The target is a nucleotidyltransferase domain-containing protein from Rhodoferax sp., possibly a single domain of it: MRGLLSSYPQIRLAKVYGSRAKGNYREGSDIDIALDAPDMTFDAYLKLCGELDDLLLPWDIDLTLLSHIDTPDLLEHIERVGQMLWQKPL

The starting design is an 87-residue minibinder: QKKLSKKHREKFEKLRKEAEAKADKLEKVKGKEEIKEISKEILDILREMNEIILKYSSDPEEAREYFKIIRKIYIRMRRIIRRKKNQ

This is the structural model for those sequences.
Amino acid sequence: MRGLLSSYPQIRLAKVYGSRAKGNYREGSDIDIALDAPDMTFDAYLKLCGELDDLLLPWDIDLTLLSHIDTPDLLEHIERVGQMLWQKPL
Amino acid sequence: QKKLSKKHREKFEKLRKEAEAKADKLEKVKGKEEIKEISKEILDILREMNEIILKYSSDPEEAREYFKIIRKIYIRMRRIIRRKKNQ
């Protein structure tokens, strides 16, 4: 997963959050991933979603671009409960 | 700042149904050119659905739920194409 994320220079960071990251397995996606990638096009976002699905992982992955959702409350929530999955090197 | 209007929710739902119907057709076709054409049509519908959310939804939780719908349709399409390659 991290190798795939690193192949997209548009991605500044990715964090895991939501019920699976906390050990819950209720309805909805198994793993929620937030991407900080303001320059990522919609087509690139969809391509990444498909490539993640091609990995045949045992979880459903919900990939959300932060640029699609402009809310300080969500960013604060992700910072508080999110776990860094990948970060672009300085 | 608020959820989509009834007008925009109905337009989104119409596009969702259209995309799902094209995915149903995609499951049945065998020709490479037909697969490519239908896949392109589905992608165009998904782009239109994305534009509705970006332009008319300011509720972040609602927008996230609608983007999940778009992603699921795309993943369905990709899985159909993957199965056809394995046949």

The site centres on a target helix that presents hydrophobic Phe42, Leu46 and Cys49, followed by acidic Asp53 and Asp54. Nearby lie the strand residues Asp32 and Asp62, and a stretch running from His68 to Thr71. The binder meets this surface with its second and third helices. All structures and binding effects described here come from computation, not from experiment. Each trial mutates the working design, the best so far, and is compared with it.

The first trial puts glutamine in place of Arg64, tyrosine in place of Arg71 and histidine in place of Arg82. These binder arginines form salt bridges with the target: Arg64 with Asp32 and Asp62, Arg71 with Asp62, and Arg82 with Asp53 and Asp54. Predicted binding is far weaker, and no reliable pose emerges. Removing so much positive charge opposite an acidic surface is a plausible cause, though no one mutation can be blamed.

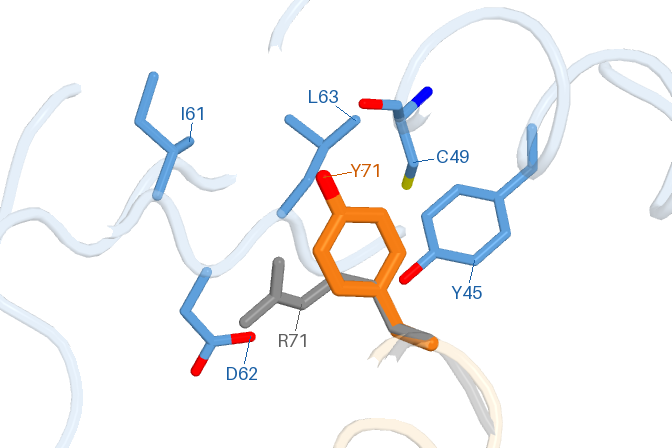
Tyrosine in place of Arg71, laid onto the earlier pose near target Tyr45, Cys49 and Asp62, with the old side chain gray, the new one orange and target residues blue. These views use one predicted model apiece and draw its polar contacts as dashes; the discussion ignores those that don't recur across predictions.

Next come glutamine in place of Asn50, isoleucine in place of Tyr74 and glutamine in place of Arg78. The originals touch target Phe42, Leu46 and Gly50 respectively, and Arg78 also pairs with Asp54. The variant comes out far behind in the prediction. Its placement is too uncertain to show which change matters.

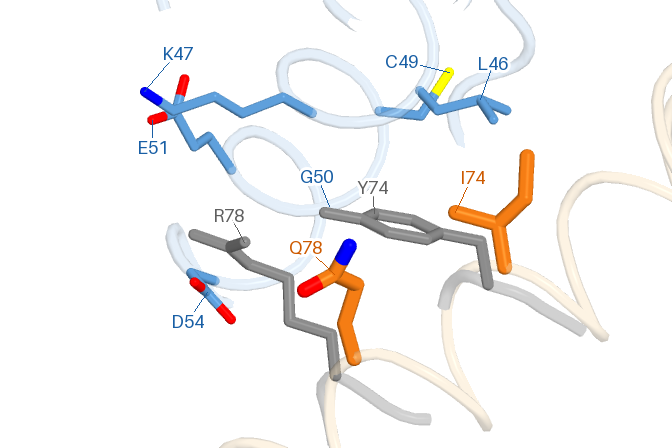
Glutamine in place of Arg78 and isoleucine in place of Tyr74, near target Leu46, Gly50 and Asp54.

The third trial has isoleucine in place of the binder's Leu46, which rests on target Phe42, with leucine in place of Arg71 and methionine in place of Arg82, both partners of target aspartates. The result is a predicted loss. Ile46 keeps Phe42 and Leu71 keeps Cys49, but the replaced arginines' salt bridges vanish and the binder shifts, giving up contacts with target His68 and Thr71. The combined changes may disturb how the helices sit.

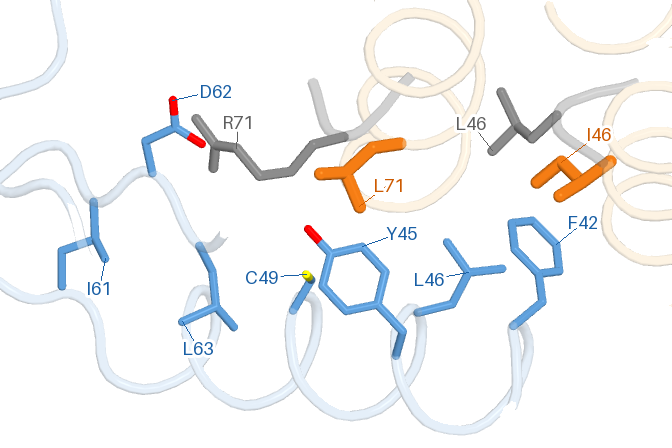
Leucine in place of Arg71 and isoleucine in place of Leu46, near target Phe42, Cys49 and Asp62.

Lysine in place of Arg82 alters the binder's link to target Asp53 and Asp54. Predicted binding is essentially unchanged. The lysine pairs only with Asp54, which appears to suffice.

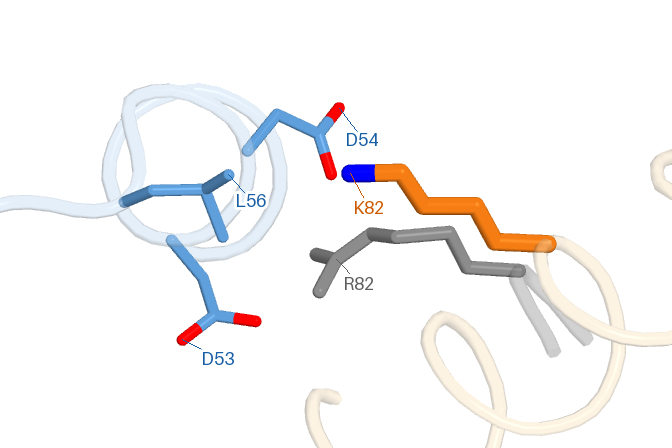
Lysine in place of Arg82, beside target Asp53 and Asp54.

Glutamate in place of Arg78 reverses a charge that pairs with target Asp54, on a residue that also hydrogen-bonds to the Gly50 backbone. The two designs come out about level in the prediction. Glu78 makes no lasting contact, suggesting that the arginine contributes less than its interactions imply.

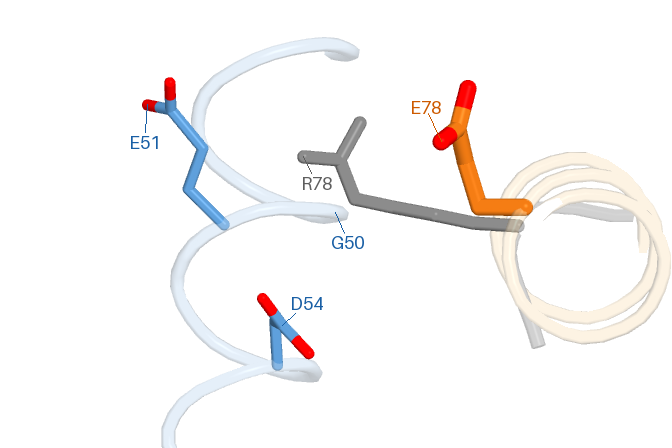
Glutamate in place of Arg78, near target Gly50, Glu51 and Asp54.

The sixth trial combines that mutation with leucine in place of Lys68 and glutamate in place of Ile75. The lysine pairs with target Asp62, while the isoleucine lies against Cys49 and Asp53. The set is predicted to diminish binding. Leu68 and Glu78 lose touch with the target, Glu75 only grazes Gly50, and the binder moves. Since Glu78 alone is tolerated, suspicion falls on the other two, or on the accumulated negative charge.

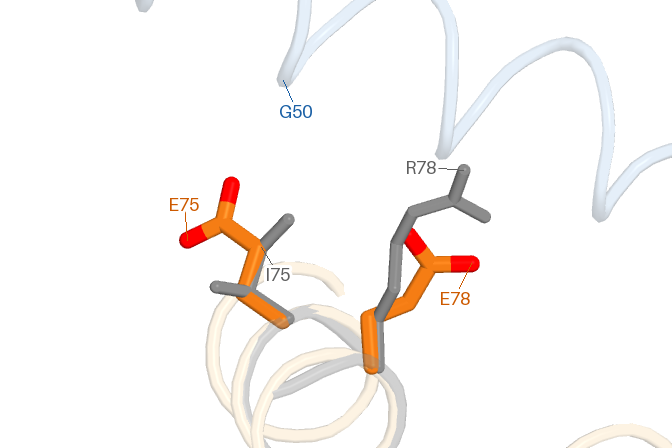
Glutamates in place of Arg78 and Ile75 near target Gly50, with the old binder laid onto the new pose.

Leucine in place of Asn50 offers a hydrophobic side chain where the binder touches target Phe42. Predicted binding is weaker. The leucine still meets the ring, so the contacts leave the loss unexplained.

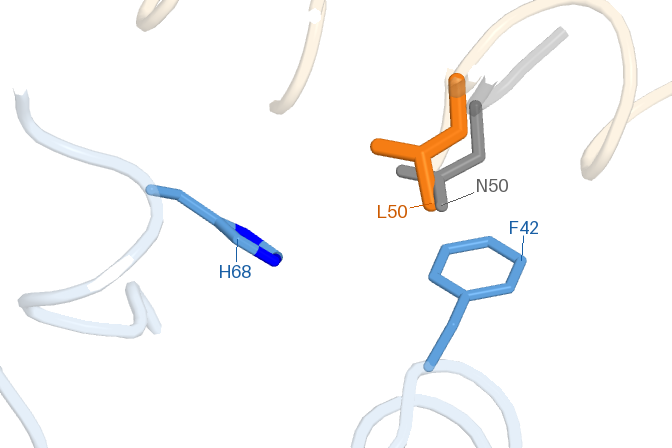
Leucine in place of Asn50, near target Phe42 and His68.

With lysine in place of Pro60, the binder changes a residue that rests on target Thr71. The prediction scarcely moves. Lys60 lies against Asp70 instead, and small gains and losses elsewhere may cancel.

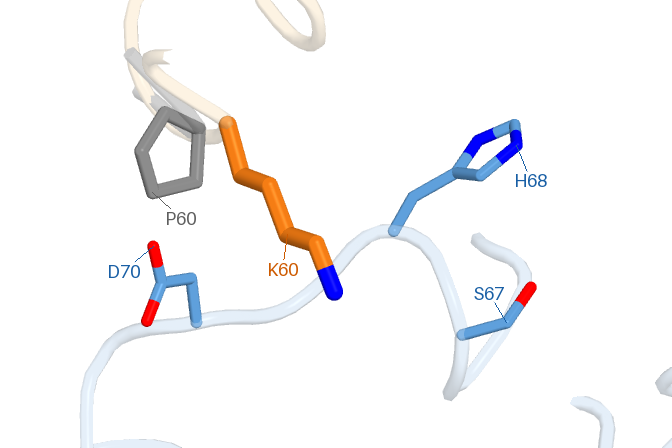
Lysine in place of Pro60 near target His68 and Asp70, with the old binder laid onto the new pose.

Isoleucine in place of Leu54 reshapes a binder contact with target His68. There is no clear predicted gain or loss. The similarly sized isoleucine reaches the same histidine.

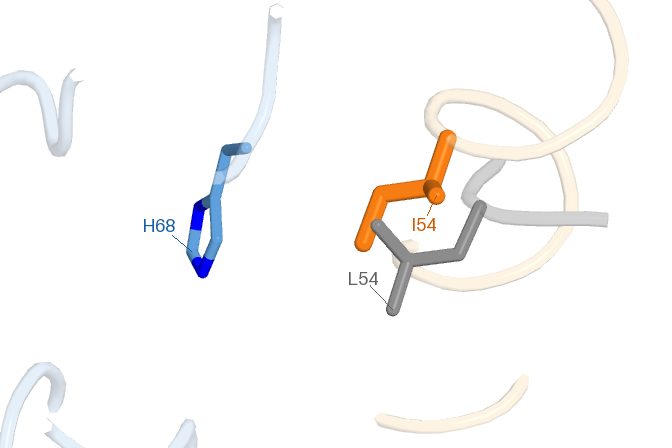
Isoleucine in place of Leu54, beside target His68.

The tenth trial shortens three binder side chains, with alanine in place of Lys68, serine in place of Tyr74 and valine in place of Ile75. The originals meet target Asp62, Leu46, and Cys49 with Asp53, respectively. This design comes out behind in the prediction. Ser74 still touches Leu46, but Val75 reaches only Asp53 and the salt bridge from position 68 is gone. Thinner packing and lost charge could both contribute.

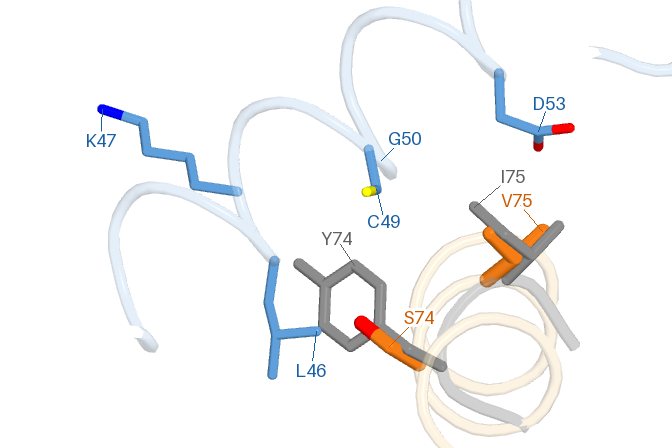
Valine in place of Ile75 and serine in place of Tyr74, near target Leu46, Cys49 and Asp53.

Glycine in place of Ile75 removes the side chain lying on target Cys49 and Asp53. A large predicted loss follows, with no dependable pose. Glycine offers little to pack against and tends to destabilize helices, and either effect could be responsible.

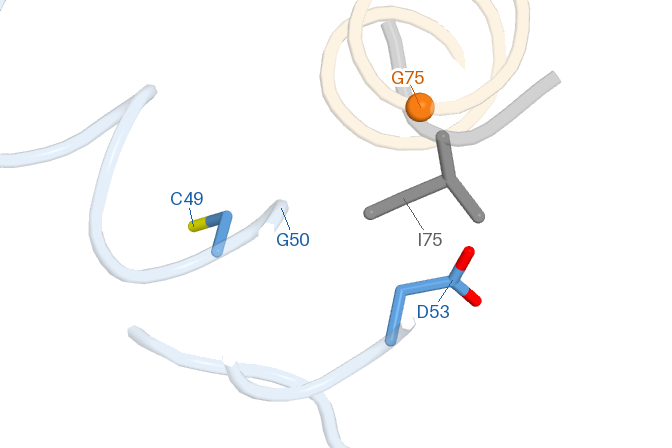
Glycine in place of Ile75, opposite target Cys49, Gly50 and Asp53.

The twelfth trial brings phenylalanine in place of the binder's Leu46, aspartate in place of Phe67 and leucine in place of Ile75. The old residues contact target Phe42, His68, and Cys49 with Asp53, respectively. Predicted binding is weaker, and the pose is uncertain. Exchanging a packed ring for an acid near an acidic surface may be costly, but that mutation is not tested alone.

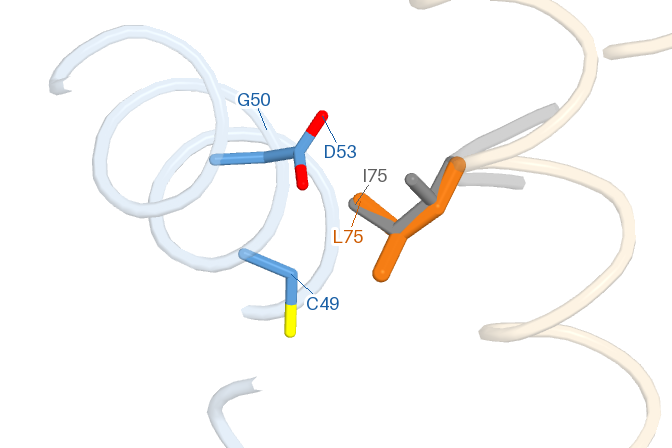
Leucine in place of Ile75, near target Cys49, Gly50 and Asp53.

Leucine in place of Tyr66 changes a binder residue with no persistent target contact. The mutation is predicted to boost binding and enters the working design, as its first change. Leu66 does not engage the target either, so the contacts offer no explanation. An effect on the binder's own helix packing is possible.

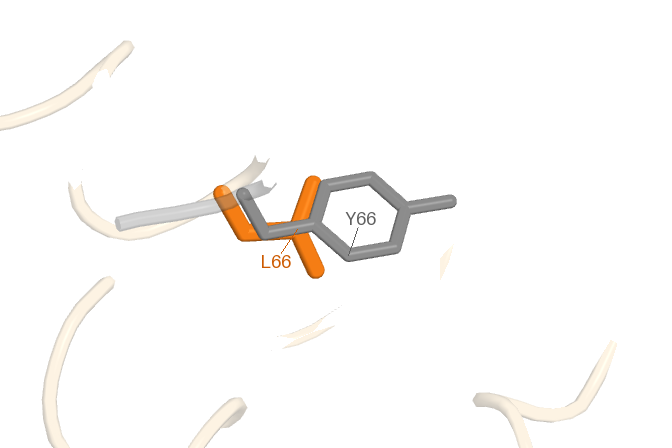
Leucine in place of Tyr66, with no target residue close enough to draw.

Phenylalanine in place of Ile70 enlarges a binder side chain that sits against target Phe42. Predicted binding is much weaker, although the new ring touches Tyr45 and Leu46 as well as Phe42. Contacts with target Glu51 and Asp54 are lost farther along the helix, so the added bulk may keep it from seating well.

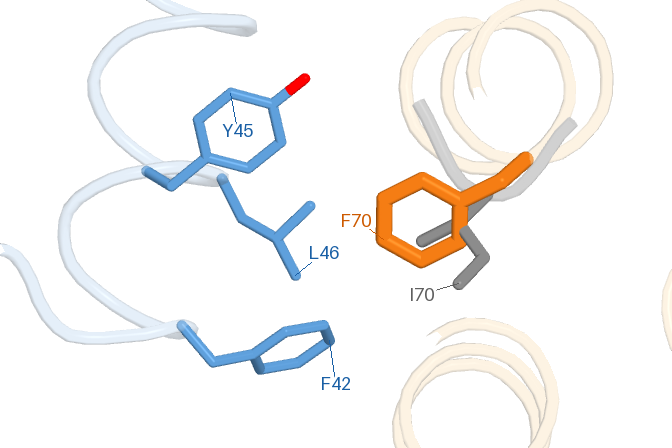
Phenylalanine in place of Ile70, among target Phe42, Tyr45 and Leu46.

The next trial puts valine in place of Arg71, whose steady contact in the current working design is with target Cys49. Predicted binding holds about even, and the arginine stays. Valine packs against Tyr45 and Cys49, suggesting that nonpolar contact can serve here without a charge.

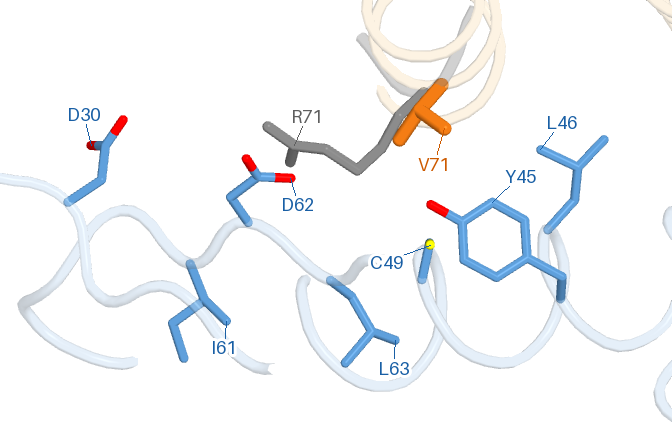
Valine in place of Arg71, near target Tyr45, Cys49 and Asp62.

Histidine in place of Arg78 changes a binder residue that touches target Gly50 and Glu51 and pairs with Asp54. It comes out ahead in the prediction and is carried forward. His78 keeps the hydrogen bond to the Gly50 backbone, and both packs against and hydrogen-bonds to Asp54. A compact ring may suit the flat surface over a glycine better than a long, flexible chain does.

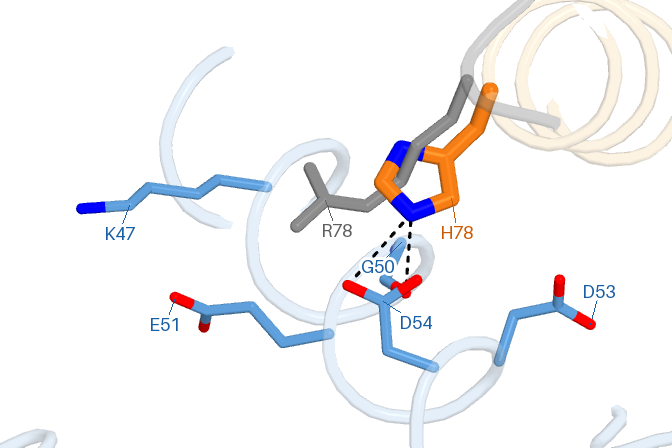
Histidine in place of Arg78, near target Gly50, Glu51 and Asp54.

The seventeenth trial introduces aspartate in place of Pro60, lysine in place of Ala63 and lysine in place of Arg64. The proline rests on target Thr71, the alanine has no steady partner, and the arginine now hydrogen-bonds to Tyr17. Together they give a predicted gain and are kept. Asp60 hydrogen-bonds to Thr71 and to the target backbone at Asp70 and Thr71, despite the like charge of Asp70. Lys63 pairs with that aspartate, perhaps easing the repulsion, and bonds to the His68 backbone, while Lys64 pairs with Asp32. This polar network probably underlies the gain, but the credit cannot be divided.

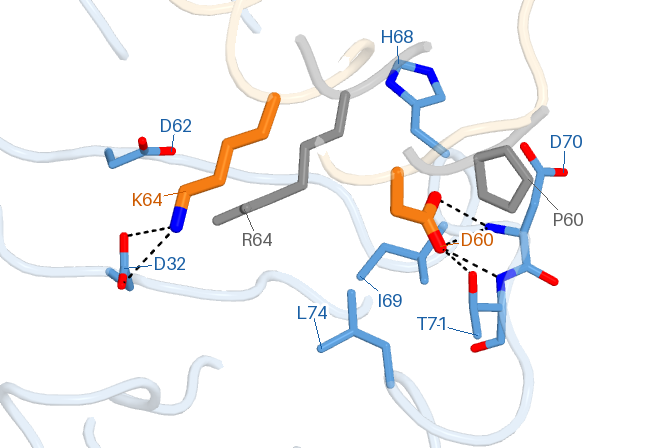
Aspartate in place of Pro60 and lysine in place of Arg64, near target Asp32, Asp62, Asp70 and Thr71.

The best design overall thus carries Asp60, Lys63, Lys64, Leu66 and His78. Its predicted binding is far stronger than that of the starting design, and its interface is modelled with confidence: QKKLSKKHREKFEKLRKEAEAKADKLEKVKGKEEIKEISKEILDILREMNEIILKYSSDDEEKKELFKIIRKIYIRMHRIIRRKKNQ

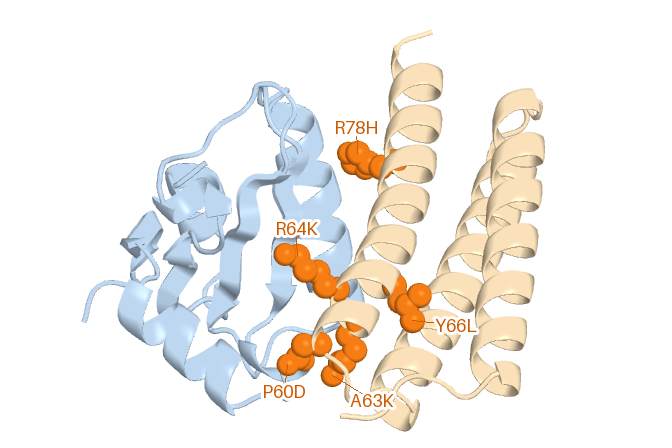
The final complex, with the target pale blue, the binder pale orange and the side chains that differ from the start as orange spheres.

For this target, the predictions favor a closely fitted nonpolar centre with polar contacts at either end. In the centre, binder Leu46, Asn50 and Ile70 surround target Phe42, while Leu54 and Phe67 meet His68, and Tyr74 and Ile75 lie along the target helix. At one end, Asp60 with lysines at 63 and 64 suits the target's Asp70 loop and Asp32. At the other, histidine at 78 suits Gly50 and Asp54, with basic residues at 79 and 82 facing Asp53 and Asp54. Away from the interface, leucine is preferred to tyrosine at 66, and positions 54, 71 and 82 each tolerate a substitute. The predictions argue against phenylalanine at 70, glycine at 75, leucine at 50, and combinations that strip several positive charges from the face that meets this acidic site.